Interviewer: What is the target?

Designer: SdhE, an FAD assembly factor from Alphaproteobacteria. The site is mostly helical, mixing hydrophobic and charged side chains. All structures and binding effects here are computed predictions, with no measurements behind them.

Interviewer: The target sequence is: MTGLEGTSAGLDVRRKRNLYRAWHRGMREMDLLMGPFAEARLGDMSEEELDQFEALLDIPDQDLFSYITGTKEMPEDVRLPIYDTLLAFHGDLLKRG

The starting nanobody is: QVQLQESGGGLVAAGGSLRLSCAASGNISSFAVMGWYRQAPGKERELVASILLGVITDYADSVKGRFTISRDNAKNTVYLAMASLKPEDTAVYYCAAISIDSYDYRGVDESSYNYWGQGTQVTVSS

Numbering runs sequentially along each chain, without an antibody scheme. We begin with Ile100Arg in the binder's CDR3, where isoleucine rests against the target's Arg28 and Leu32. What happens?

Designer: The modelled interaction gets weaker, so the starting design stays. No reliable pose emerges, although a positive charge beside Arg28 is plausibly unwelcome.

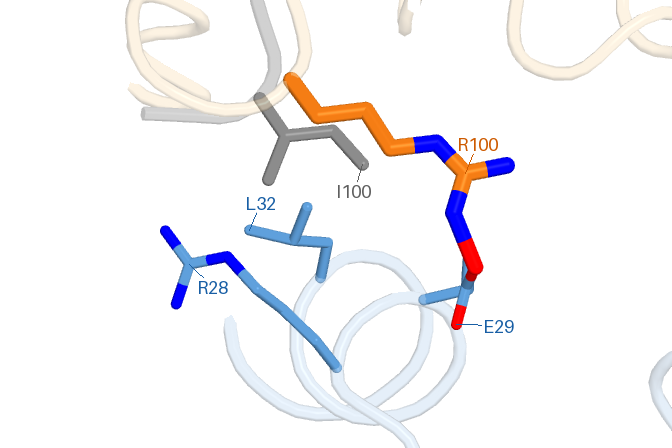
Ile100Arg is shown near target Arg28, Glu29 and Leu32, with the old side chain gray, the new one orange and target residues blue. Throughout, dashed lines are the polar contacts of just the one model drawn; the description keeps to bonds found in a majority of the models.

Interviewer: What about Asp58Tyr in CDR2? The aspartate lies against the target's Leu94 and Lys95.

Designer: That strengthens the modelled interaction and becomes the best design so far. Tyrosine keeps both neighbors, and its ring probably suits their hydrocarbon portions better. The binder's framework Tyr37 also gains a hydrogen bond to the target's Gly97 backbone, while binder Lys64 no longer sits near the like-charged Lys95.

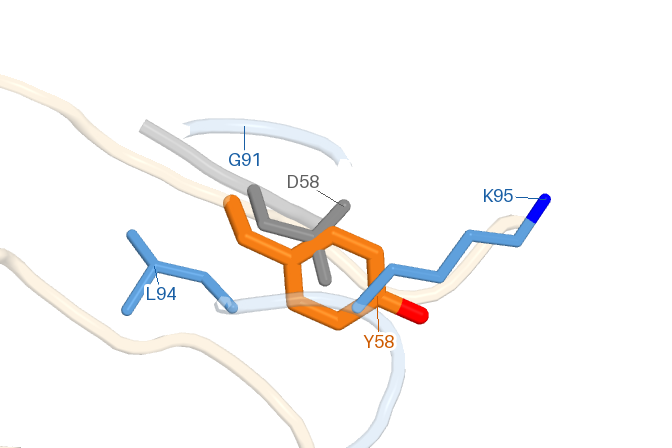
Asp58Tyr is shown with target Gly91, Leu94 and Lys95.

Interviewer: The next candidate adds Tyr105Arg in CDR3. Tyrosine contacts the target's Trp23, Pro36 and Leu93 and hydrogen-bonds to Glu39.

Designer: The modelled interaction weakens. Arginine keeps Trp23 and Pro36 but loses Leu93 and the hydrogen bond, forming no salt bridge with Glu39. This patch seems to prefer a ring.

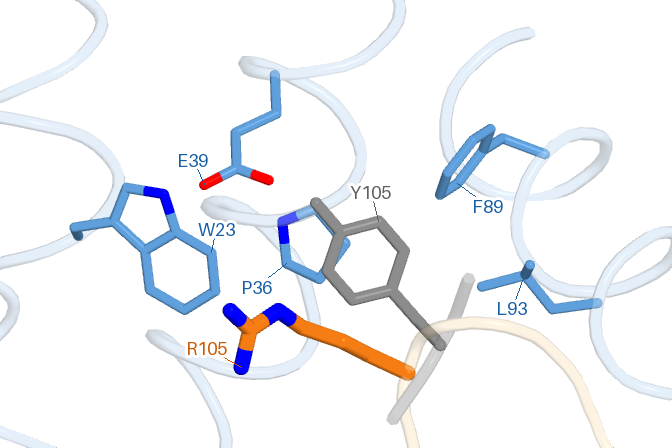
Tyr105Arg is shown with target Trp23, Pro36, Glu39 and Leu93.

Interviewer: And Val55Pro, where the CDR2 valine touches the target's Phe65, Ile68 and Thr69?

Designer: It gives a weaker modelled interaction. Proline retains Ile68 and Thr69 but loses Phe65, and the binder's Tyr37 hydrogen bond disappears. Proline's rigid backbone may reshape the loop.

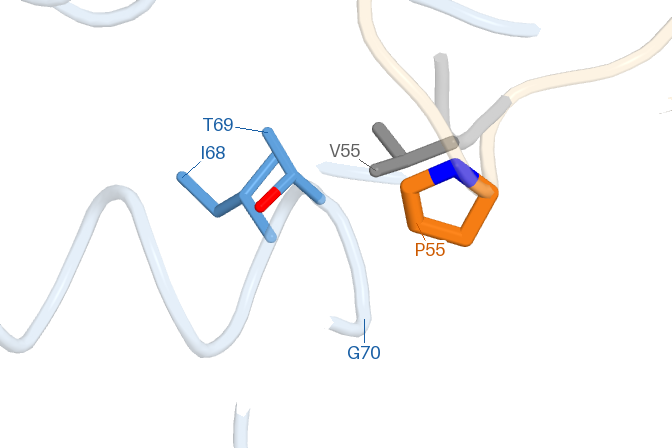
Val55Pro is shown with target Ile68, Thr69 and Gly70, the old binder overlaid on the new pose.

Interviewer: Suppose Leu53Phe and Ile100Met come together. The CDR2 leucine meets the target's Glu29, Leu32 and Leu33, and the isoleucine meets Arg28 and Leu32.

Designer: The modelled interaction is essentially unchanged, and the Asp58Tyr design stays. Phenylalanine keeps the same partners. Methionine trades Leu32 for Glu29 and hydrogen-bonds to Arg28 through its backbone. Gains and losses may cancel.

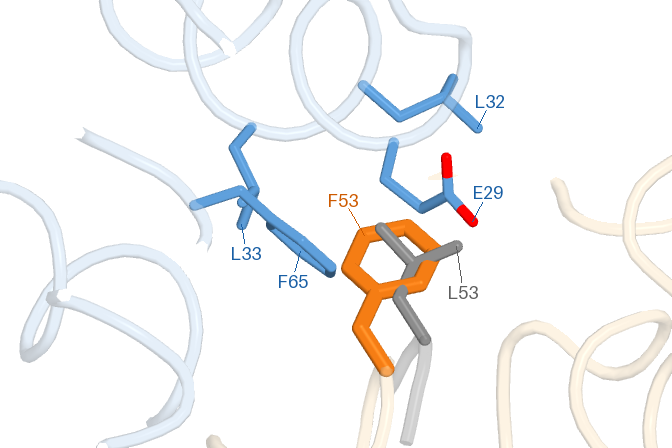
Leu53Phe is shown with target Glu29, Leu32, Leu33 and Phe65.

Interviewer: How about Leu52Ile with Asp109Gly? The CDR2 leucine contacts the target's His90 and Leu94, while the CDR3 aspartate only grazes Arg96 and Gly97.

Designer: Together they weaken the modelled interaction. Isoleucine loses His90, and glycine only brushes Gly97. Branching nearer the backbone may spoil the fit at 52, but this candidate cannot separate the mutations.

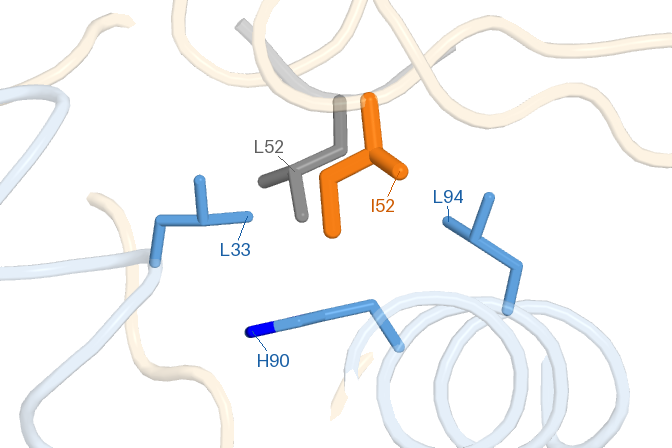
Leu52Ile is shown with target Leu33, His90 and Leu94.

Interviewer: Tyr103Met changes a CDR3 residue in light contact with the target's Leu32 and Leu93. How does it fare?

Designer: The modelled interaction comes out weaker. Methionine only skims Leu93, and the binder's Tyr105 loses its hydrogen bond to the target's Glu39. The ring at 103 may help position that neighbor.

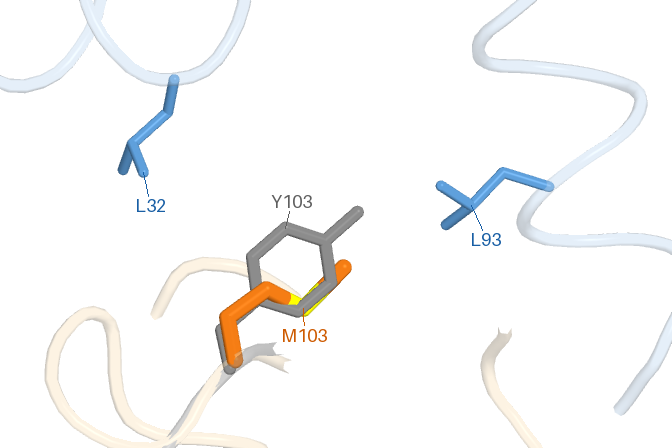
Tyr103Met is shown with target Leu32 and Leu93.

Interviewer: Consider Val33Ile with Tyr105Trp. The CDR1 valine touches the target's Leu94, and the tyrosine contacts Trp23, Pro36 and Leu93 and hydrogen-bonds to Glu39.

Designer: The modelled interaction gets stronger, and both mutations join Asp58Tyr in the best design so far. Isoleucine stays against Leu94. Tryptophan gives up the hydrogen bond but spreads across Pro36, Glu39, Ala40 and Phe89. Broader hydrophobic coverage could explain the gain, though neither mutation is isolated.

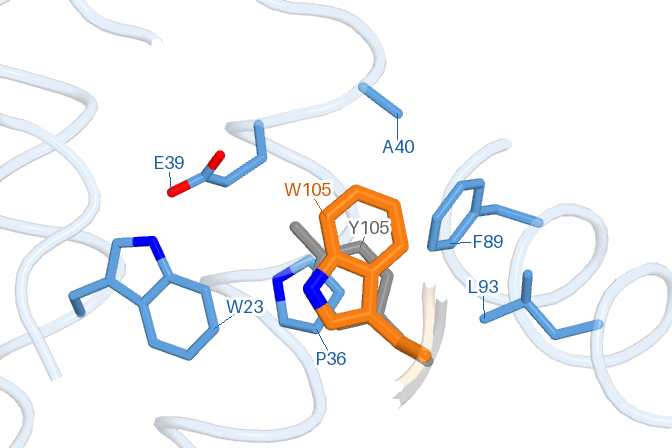
Tyr105Trp is shown with target Trp23, Pro36, Glu39, Ala40, Phe89 and Leu93.

Interviewer: What does Tyr113Gly do? That CDR3 tyrosine has no lasting contact with the target.

Designer: It makes the modelled interaction much weaker. Glycine has no lasting contact either, so contacts don't explain it. Perhaps the tyrosine supports the loop's shape.

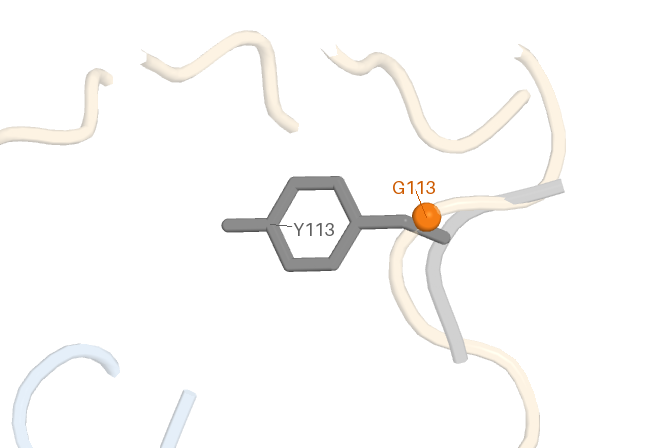
Tyr113Gly is shown with the old binder overlaid on the new pose and no target residue close enough to draw.

Interviewer: And Ile33Met, replacing the isoleucine against the target's Leu94?

Designer: A weaker modelled interaction results. Methionine still reaches Leu94, but the binder's Tyr37 loses its hydrogen bond to target Gly97. A compact, branched side chain may seat this region better.

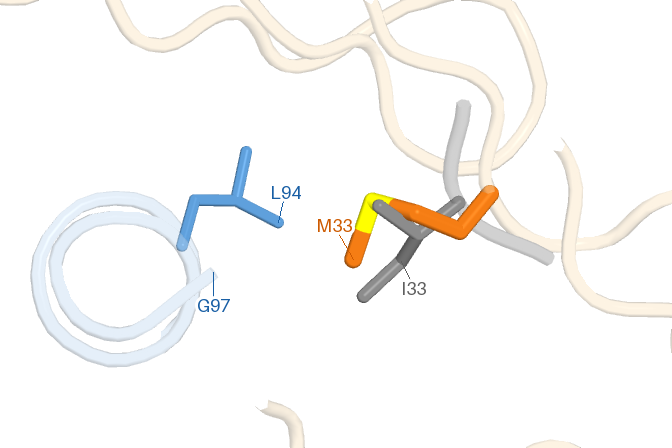
Ile33Met is shown with target Leu94 and Gly97.

Interviewer: Another candidate pairs Ile100Asp with Tyr103Trp. Both original residues touch the target's Leu32, and the isoleucine also touches Arg28.

Designer: The pair leaves the modelled interaction weaker. Aspartate forms a salt bridge with Arg28 but loses Leu32, while tryptophan contacts Leu32 and Leu93. The salt bridge may not repay the lost hydrophobic contact, though either mutation could be responsible.

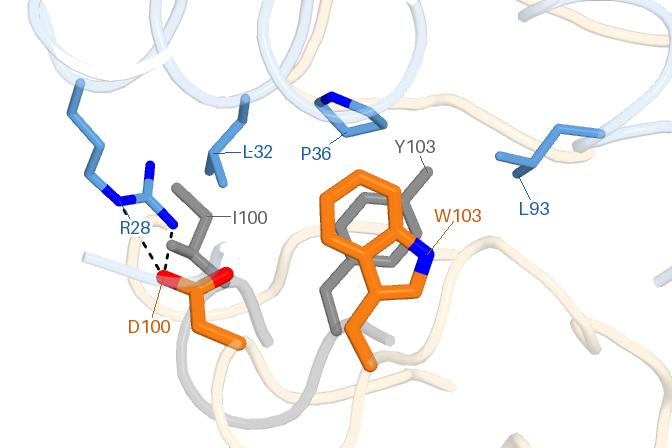
Tyr103Trp and Ile100Asp are shown with target Arg28, Leu32, Pro36 and Leu93.

Interviewer: What about Asp109Gly alone, where aspartate grazes the target's Arg96 and Gly97?

Designer: The modelled interaction strengthens, making this the best design so far. Glycine grazes the same residues, so contacts offer no explanation; added backbone freedom might help. This casts suspicion on Leu52Ile in the earlier pair, although the background differs.

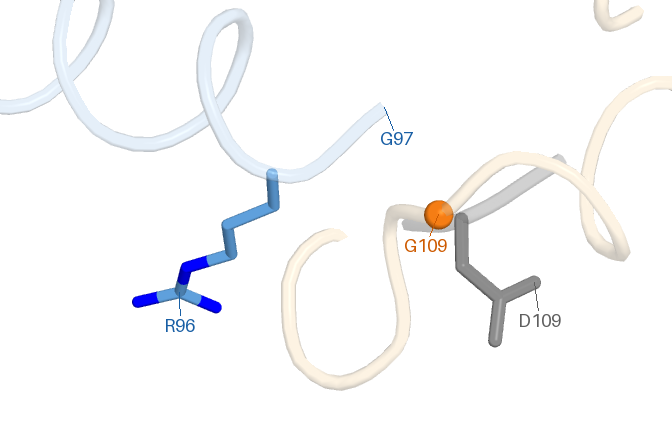
Asp109Gly is shown with target Arg96 and Gly97.

Interviewer: Now Ser50Leu in CDR2, where serine only just reaches the target's Leu94.

Designer: That weakens the modelled interaction. Leucine makes fuller contact with Leu94, which doesn't account for the decline. Its bulk might crowd neighboring binder residues.

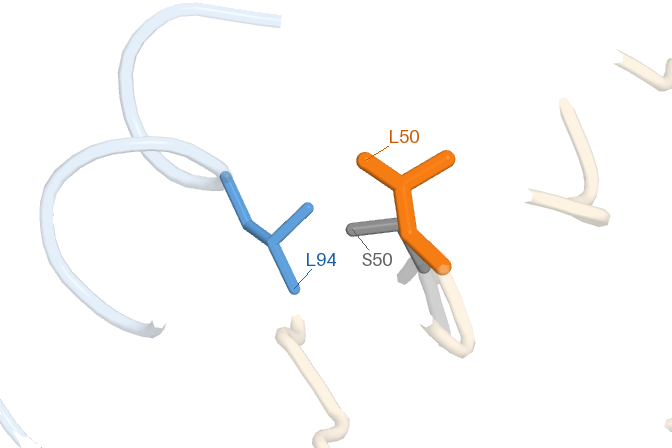
Ser50Leu is shown with target Leu94.

Interviewer: And Ser50Thr with Val108Asp? Serine skims the target's Leu94, and the CDR3 valine skims Leu93, Arg96 and Gly97.

Designer: Here the modelled interaction is weaker too. Threonine remains marginal against Leu94, and aspartate has no stable contact, even with Arg96. Losing valine's hydrophobic surface may matter, but the effects are entangled.

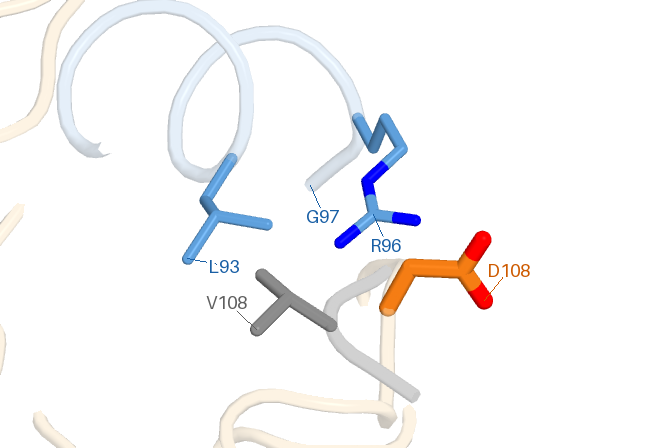
Val108Asp is shown with target Leu93, Arg96 and Gly97.

Interviewer: How does Leu52Val fare, replacing the leucine against the target's His90 and Leu94?

Designer: The modelled interaction becomes far weaker. Valine loses His90, as isoleucine does. The binder's Tyr37 hydrogen bond and Trp105 contact with target Leu93 also go, although new hydrogen bonds form elsewhere. Leucine's shape, branching farther from the backbone, appears necessary to span both partners.

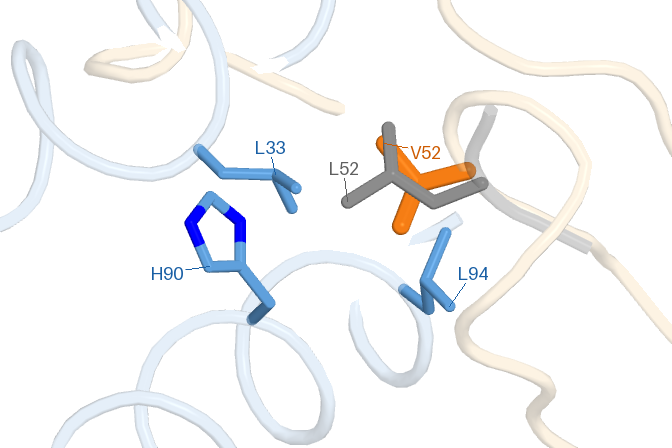
Leu52Val is shown with target Leu33, His90 and Leu94.

Interviewer: Take Tyr58Asn with Trp105Tyr. The tyrosine lies against the target's Leu94 and Lys95, and the tryptophan covers Pro36, Glu39, Ala40, Phe89 and Leu93.

Designer: The modelled interaction gets weaker, so neither is kept. Asparagine keeps its neighbors and hydrogen-bonds to the Leu94 backbone. Tyrosine hydrogen-bonds to Glu39 but loses Ala40 and Phe89, and the binder's Arg106 loses its salt bridge with Glu39. Jointly, the new hydrogen bonds seem a poor trade for aromatic surface.

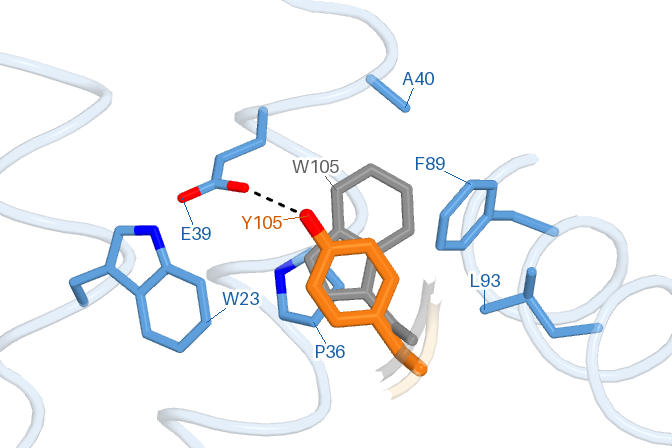
Trp105Tyr is shown with target Pro36, Glu39, Ala40, Phe89 and Leu93.

Interviewer: Which design is best overall?

Designer: The one carrying Val33Ile, Asp58Tyr, Tyr105Trp and Asp109Gly. Its modelled interaction is far stronger than the starting design's, with moderate confidence in the predicted interface.

Its sequence is: QVQLQESGGGLVAAGGSLRLSCAASGNISSFAIMGWYRQAPGKERELVASILLGVITYYADSVKGRFTISRDNAKNTVYLAMASLKPEDTAVYYCAAISIDSYDWRGVGESSYNYWGQGTQVTVSS

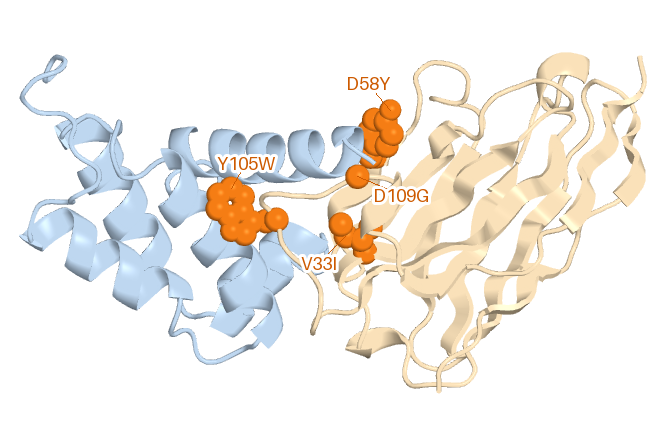
The whole final complex shows the target in pale blue, the binder in pale orange and the side chains changed from the start as orange spheres.

Interviewer: So what does this target want from a binder?

Designer: The predictions favor well-fitted hydrophobic side chains. Around the target's His90, Leu94 and Lys95, that means binder Ile33, Leu52, Ile56 and Tyr58. Binder Leu53, Ile100 and Tyr103 cover target Leu32, binder Val55 meets Ile68 and Thr69, and binder Trp105 spans the patch around Pro36 and Phe89. Polar support comes from binder Asp101 and Arg106, paired with target Arg28 and Glu39, and from binder Tyr37 bonding to the Gly97 backbone.

Within the binder, the predictions also favor serine at 50, glycine at 109 and tyrosine at 113. They argue against arginine at 100 or 105, proline at 55, methionine at 33 or 103, and branching close to the backbone at 52.